Scientist: The target is a thioredoxin-like fold domain-containing protein from Chloroflexota.

Target sequence: MKRSQSGFEQRRVYRRLRMLQIKVFGTTPPCANCKRAEVQAQKAADQFPGQVEVVKLDALGAEAEQFGLVTTPLVVVDEKVIGAGKVVPAERLISIIEKYIGAV

Starting minibinder: MEELYEWFKEMLKKYPNNATLYRMAKYQIDMGEDGESSIEDVLMVMERLEPIFEKEAKKNGLEEELKKFKELMEKAKEKKANQ

Colleague: All the structures and outcomes here are computed predictions of the binding interface, not measurements.

Scientist: What does Met11→Leu do, in the binder's first helix?

Colleague: It gives a large predicted gain and becomes the baseline. The starting design has no reliably modelled position on the target, so there are no old contacts to compare, and Leu11 makes no consistent contact itself. The effect may be indirect, perhaps through the packing of the binder's own helices.

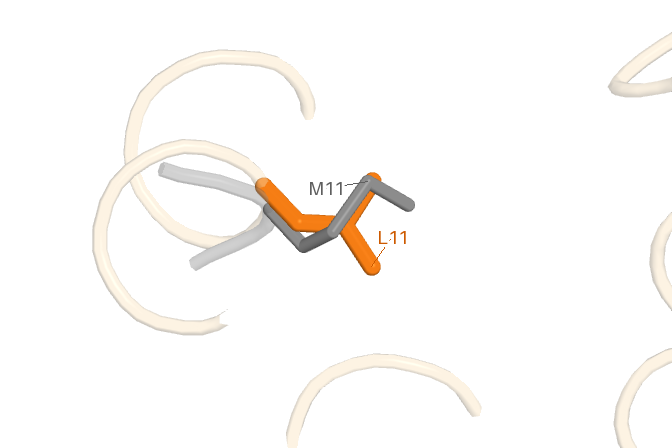
Met11→Leu, with the old binder laid onto the new pose and no target residue near enough to draw; close-ups show old side chains in gray, new ones in orange and target residues in blue. Dashes in these pictures mark polar contacts in a single prediction; only those that persist from model to model count as bonds in the text.

Scientist: And Ala19→Glu, in the second helix?

Colleague: That is predicted to be beneficial, so it is carried forward. Ala19 has no lasting contact with the target, whereas Glu19 rests against Leu69 in a target loop. Glutamate's longer side chain may supply the reach, with its carbon stem available to meet the leucine.

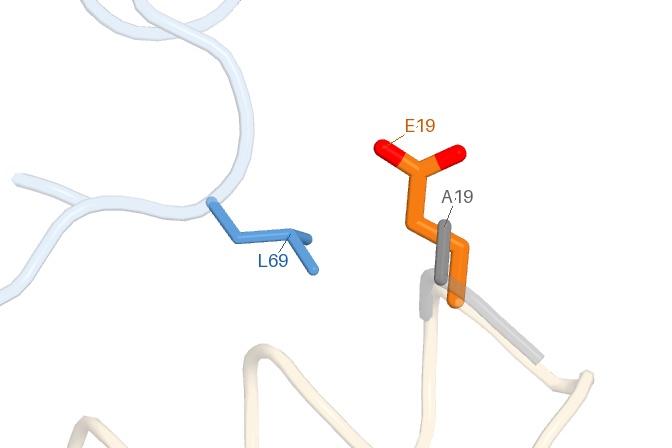
Ala19→Glu beside the target's Leu69.

Scientist: What about Asp34→Gly, in the loop after that helix?

Colleague: It is expected to hurt badly, and the baseline stays. Asp34 grazes the target's Ala32, and Gly34 grazes its Asn33 instead, which hardly explains the loss. Glycine allows more backbone freedom, which might unsettle the loop in this design.

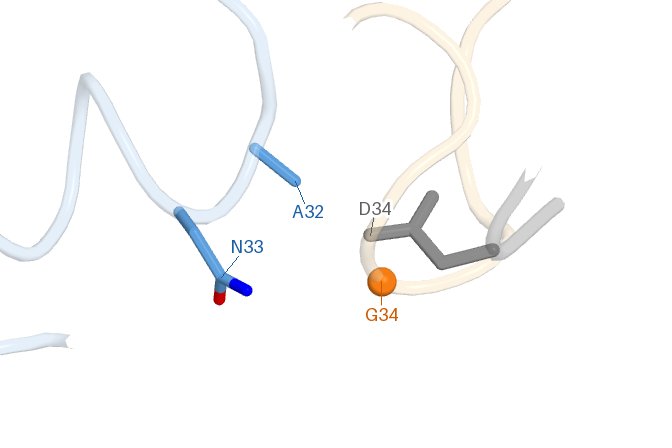
Asp34→Gly with the target's Ala32 and Asn33.

Scientist: How does Met44→Ala fare, in the third helix?

Colleague: It is predicted to be neutral and is not kept. Alanine still sits against the target's Pro29, as methionine does, and the binder's Met31 now meets that proline too. A long side chain seems unnecessary at 44.

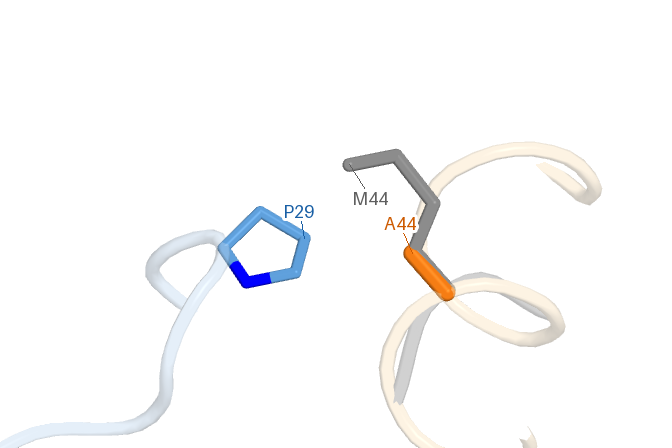
Met44→Ala next to the target's Pro29.

Scientist: Next is Ala76→Val, in the fourth helix.

Colleague: The prediction is essentially unchanged, so we keep alanine. Neither residue has a consistent target contact. Elsewhere, the binder's Arg48 stops leaning on the target's Thr28, at no apparent cost.

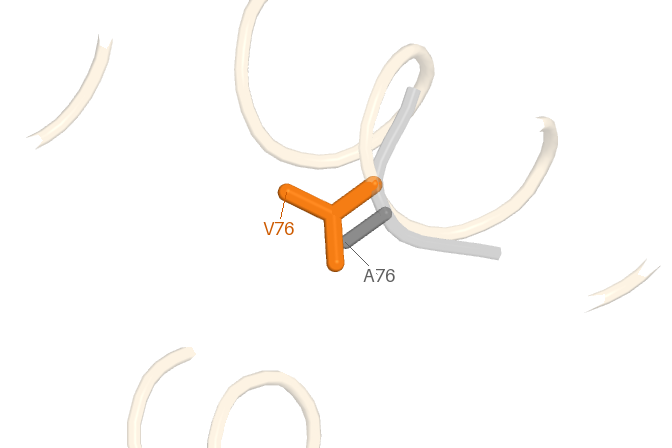
Ala76→Val, with no target residue close enough to be drawn.

Scientist: What happens with Asp30→Asn/Glu36→Asp/Met44→Val, spanning the second helix, the loop and the third helix?

Colleague: This candidate is much less likely to bind, by the model, and is dropped. Asn30 preserves aspartate's hydrogen bonds to the target's Thr72, including the backbone one, and Val44 stays against the target's Pro29. But shortening Glu36 removes a salt bridge to the target's Arg36 and leaves only a glancing contact with its Ala32. The binder's Lys26 also leaves the target's Thr71, while Arg48 gains a hydrogen bond to the target's Thr28 backbone. The lost contacts may matter, but no single replacement can be blamed.

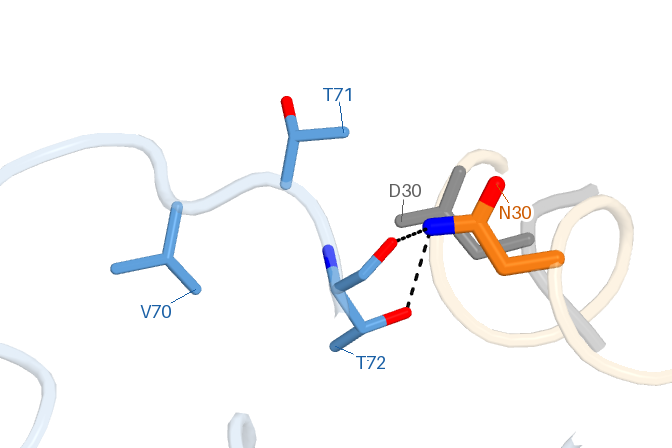
Asp30→Asn with the target's Val70, Thr71 and Thr72.

Scientist: And Met31→Arg, in the second helix?

Colleague: A large predicted loss, so methionine stays. Met31 nestles against the target's Thr27 and Cys31. Arginine keeps the cysteine contact and hydrogen-bonds to Thr27 and the Pro29 backbone, while the binder's Glu36 comes away from the target's Ala32. My inference is that this spot suits a flexible nonpolar chain, and the new bonds don't repay the cost of taking a charge partly out of water.

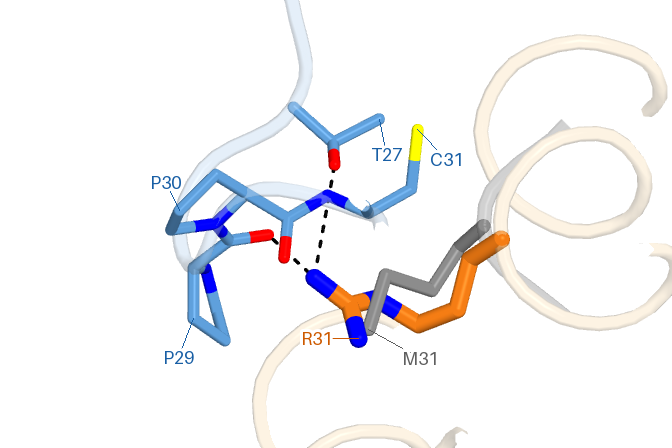
Met31→Arg among the target's Thr27, Pro29, Pro30 and Cys31.

Scientist: What about Leu21→Val/Asp30→Ser/Asp34→Gly, in the second helix and its following loop?

Colleague: Together they are expected to help, and all three enter the baseline. Position 21 has no regular target contact either way. Ser30 gives up aspartate's bond to the backbone of the target's Thr72, but still hydrogen-bonds to that residue and now fits against its Cys31. The Gly34 backbone forms a hydrogen bond to the target's Arg36. Meanwhile, the binder's Glu36 loses both its salt bridge and its Ala32 contact, and Arg48 leaves the target's Thr28.

Scientist: So the same glycine can go either way?

Colleague: Its effect appears to depend on the other replacements, since alone it is a large predicted loss. We can't divide the credit among the three. The Glu36 salt bridge also looks dispensable in this arrangement.

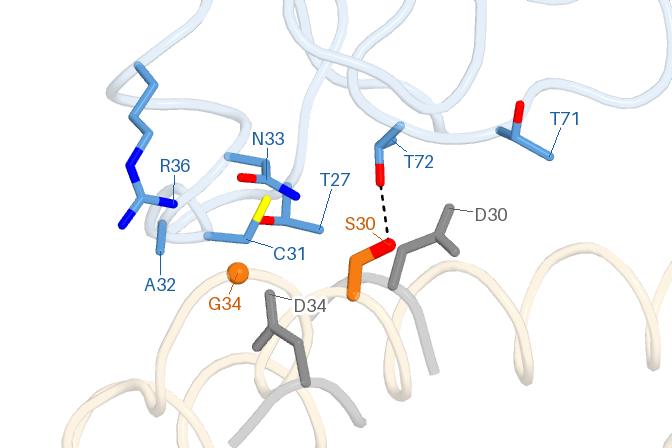
Asp30→Ser/Asp34→Gly with target residues including Cys31, Asn33, Arg36 and Thr72.

Scientist: How about Glu33→Met, in the same loop?

Colleague: It makes no real predicted difference and is set aside. Both side chains only brush Ala32 and Asn33 in a target helix, which may be why charge matters so little here. The binder's Arg48 regains its contact with the target's Thr28.

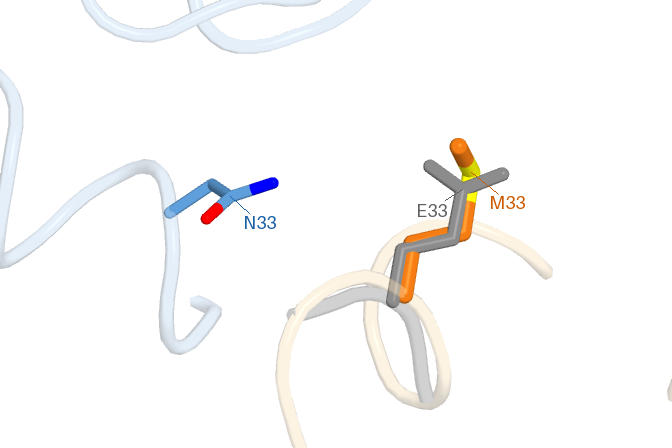
Glu33→Met near the target's Asn33.

Scientist: Then Arg48→Ala, in the third helix?

Colleague: The model finds it about as likely to bind, and the baseline is unchanged. Arg48 forms a salt bridge with Asp58 on a target strand, while alanine makes no lasting contact. Water competes for such charged groups, so the pair may contribute little overall.

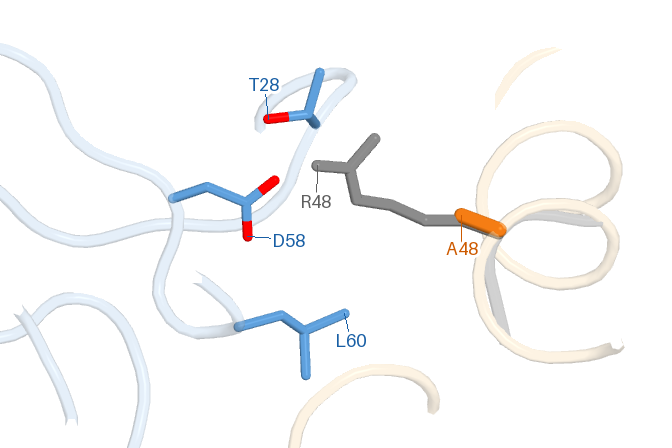
Arg48→Ala with the target's Thr28, Asp58 and Leu60.

Scientist: What if position 19 goes back, with Glu19→Ala?

Colleague: That is predicted to be neutral, and glutamate is retained. The contact with the target's Leu69 fades to a light touch, while the binder's Arg48 settles against the target's Thr28. Glutamate's earlier advantage thus seems to depend on the surrounding design, and its reach to Leu69 is not a general requirement.

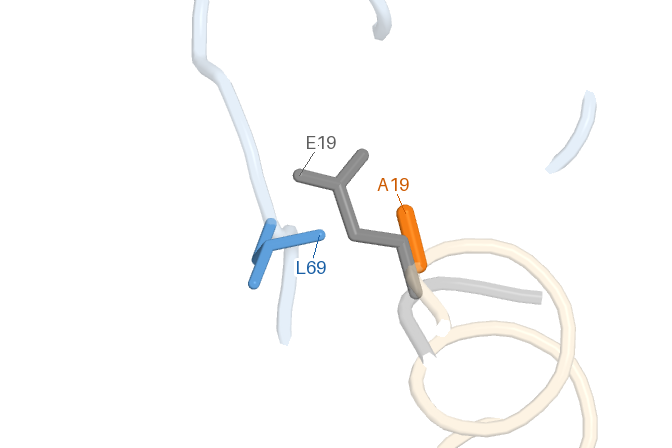
Glu19→Ala beside the target's Leu69.

Scientist: What comes of Lys26→Gln/Tyr27→Lys/Asp41→Ile, across the second and third helices?

Colleague: It is predicted to be strongly deleterious and is discarded. The model can no longer place the binder with confidence. In the baseline, Lys26 lies against the target's Thr71 and Asp41 against its Pro29. Tyr27 contacts the target's Thr27, Asp58, Ala59 and Leu60, and hydrogen-bonds to Asp58 and the Thr28 backbone. Lysine cannot reproduce that broad ring with a polar tip, so losing tyrosine is a plausible cause, though it isn't isolated.

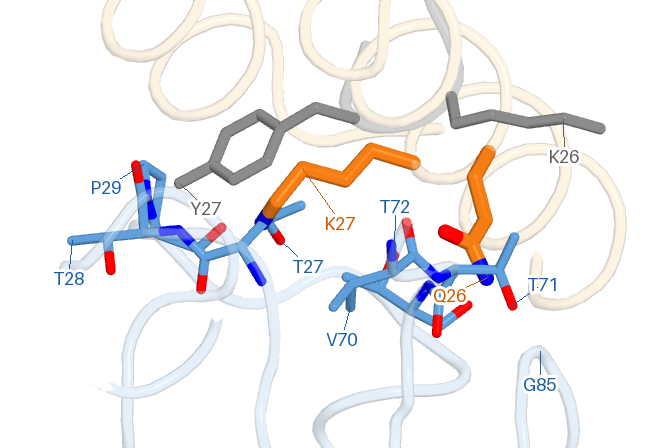
Tyr27→Lys/Lys26→Gln laid onto the earlier design's pose, with target residues including Thr27, Thr28, Pro29 and Thr71.

Scientist: And Tyr22→Val, in the second helix?

Colleague: Neither a predicted gain nor a loss, so Tyr22 remains. Tyrosine covers the target's Leu69 and Thr71, while valine reaches only Leu69. The binder's Lys26 gains hydrogen bonds to Thr71 and the Leu69 backbone, which may compensate for the missing ring.

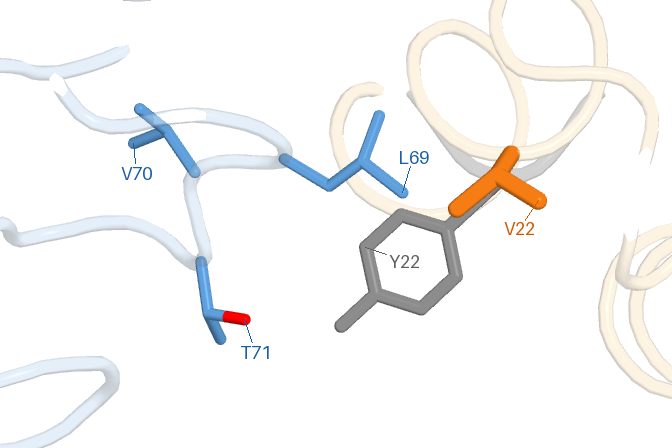
Tyr22→Val with the target's Leu69, Val70 and Thr71.

Scientist: How does Met31→Arg behave on the present baseline?

Colleague: Again it is expected to hurt badly, and it is not adopted. Arginine hydrogen-bonds to the target's Thr27 and the backbones of Pro29 and Pro30, but methionine's snug fit against Thr27 and Cys31 is gone. In both settings, extra hydrogen bonds appear a poor exchange for that nonpolar contact.

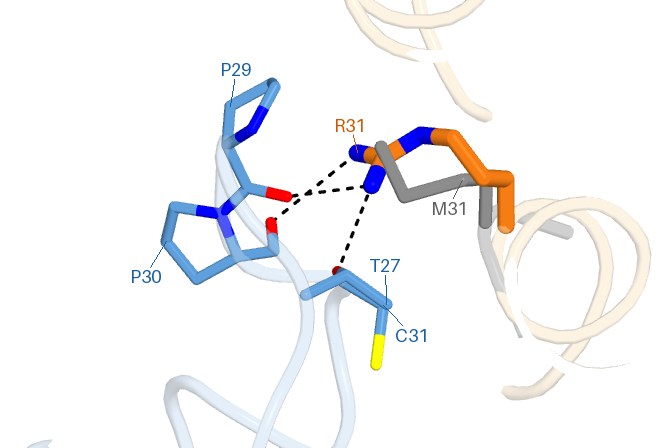
Met31→Arg with the target's Thr27, Pro29, Pro30 and Cys31.

Scientist: What about Arg23→His, also in the second helix?

Colleague: The predicted outcome is about the same, and we stay with arginine. Arg23 hydrogen-bonds to the backbone of the target's Gly68 and rests on its Leu69. Histidine loses the bond but lies against both Leu69 and Val70, so covering this loop may serve equally well.

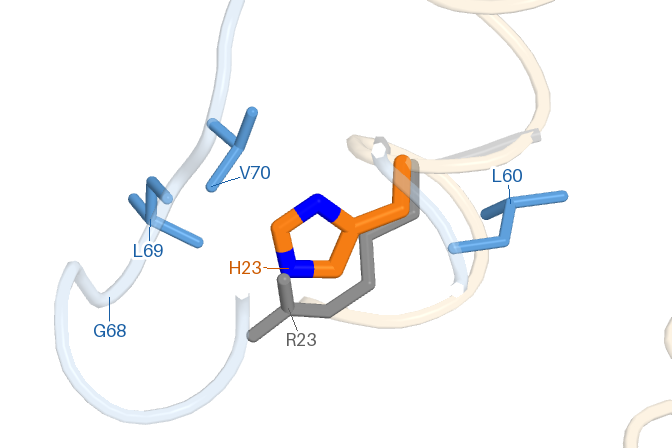
Arg23→His with the target's Leu60, Gly68, Leu69 and Val70.

Scientist: And Leu49→Phe, in the third helix?

Colleague: That brings a large predicted loss, so leucine stays. Leu49 only skims the target's Leu60, whereas phenylalanine presses against it. A fuller hydrophobic contact would usually seem attractive, so the contacts don't explain this. Perhaps the bulky ring disturbs the binder's own packing.

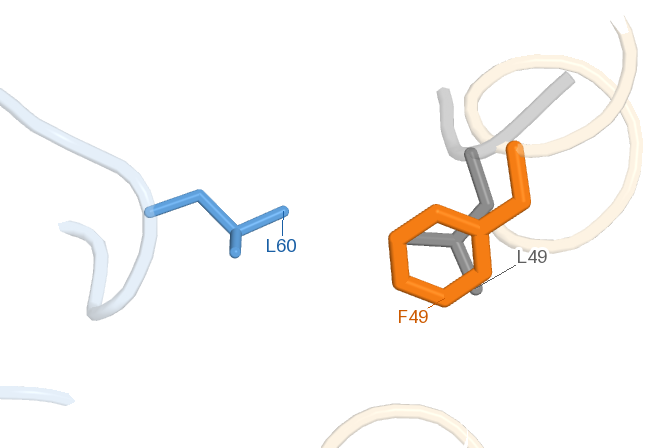
Leu49→Phe next to the target's Leu60.

Scientist: How does Tyr27→His/Met31→Glu/Met44→Glu turn out, in the second and third helices?

Colleague: By the model it is far less likely to bind, and it is left behind. No dependable binding arrangement emerges. Histidine is shorter than the tyrosine that spans the target's Thr27 and Asp58 to Leu60. The glutamates put negative charges where methionines meet the target's Thr27, Cys31 and Pro29. Any of these could contribute.

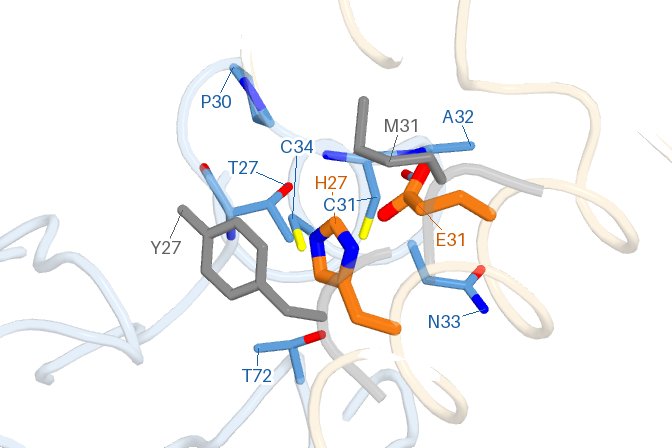
Tyr27→His/Met31→Glu laid onto the earlier design's pose, with target residues including Thr27, Pro30, Cys31 and Thr72.

Scientist: What does Ser30→Met do, in the second helix?

Colleague: It is predicted to be deleterious, so serine is kept. Ser30 fits against the target's Cys31 and hydrogen-bonds to its Thr72. Methionine only grazes those two and Asn33, and a new hydrogen bond from the binder's Tyr22 to the target's Thr71 doesn't make up the difference. Serine, aspartate and asparagine all bond to Thr72, which suggests the site suits a short polar side chain.

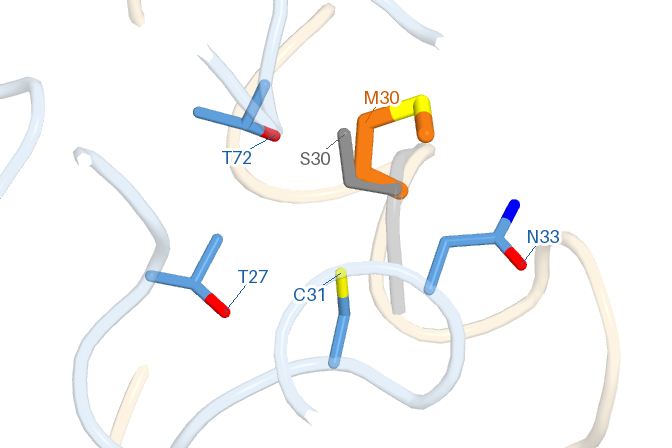
Ser30→Met among the target's Thr27, Cys31, Asn33 and Thr72.

Scientist: And Met31→Leu/Gly34→Tyr/Ser37→Val, in the second helix and the loop?

Colleague: The set is expected to hurt considerably, and the baseline stands. Leu31 meets the target's Pro29 in place of Thr27 and Cys31. Tyr34 keeps the backbone bond to the target's Arg36 and adds contact with its Asn33, while Val37 loses serine's faint touch on Cys31 and Ala32. Branched leucine may fit less well than methionine, but the loop replacements could equally be responsible.

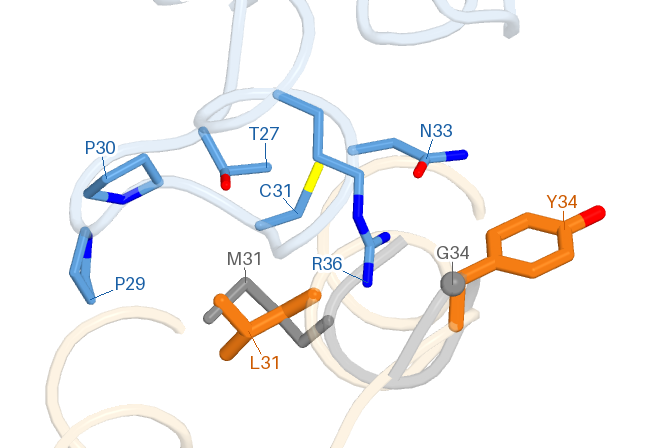
Met31→Leu/Gly34→Tyr with target residues including Thr27, Pro29, Cys31, Asn33 and Arg36.

Scientist: Which design is best overall?

Colleague: The one carrying Met11→Leu/Ala19→Glu/Leu21→Val/Asp30→Ser/Asp34→Gly. It is a large predicted gain over the start, with a confidently modelled interface.

Final sequence: MEELYEWFKELLKKYPNNETVYRMAKYQISMGEGGESSIEDVLMVMERLEPIFEKEAKKNGLEEELKKFKELMEKAKEKKANQ

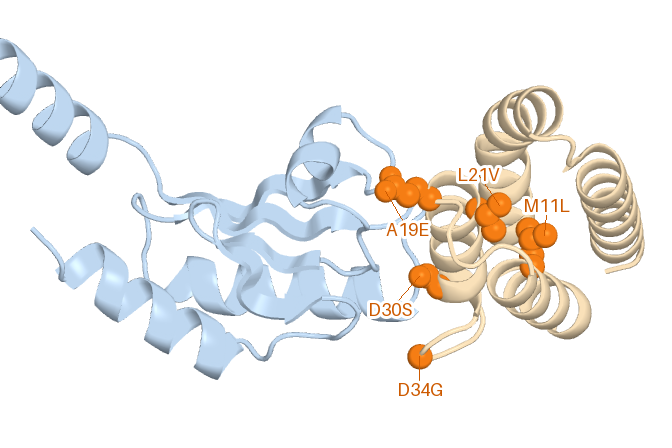
The whole final complex, with the target pale blue, the binder pale orange and side chains that differ from the start as orange spheres.

Scientist: So what does this target want from a binder?

Colleague: The predictions favor a helix laid across the target's loops, centered on binder positions 27, 30 and 31. They favor flexible, nonpolar methionine at 31, against the target's Thr27 and Cys31, and a short polar residue at 30, bonding to its Thr72. Tyrosine at 27 offers both a ring and hydrogen bonds around the target's Thr27, Thr28 and Asp58 to Leu60, although its importance is inferred from its contacts and from combined replacements.

Around that center, binder positions 19, 22 and 23 cover the target's Leu69 and each tolerates an alternative. Lys26 meets the target's Thr71 and Asp41 its Pro29, though neither is changed alone. Position 44 can be small, and the salt bridge from 48 looks optional. Leucine is favored at 11, despite making no consistent target contact, and glycine at 34 appears in a gain only alongside Val21 and Ser30.

The predictions argue against arginine at 31, methionine at 30 and phenylalanine at 49, and against replacing Tyr27 together with other interface residues. An added hydrogen bond or hydrophobic contact is not in itself enough for a predicted gain.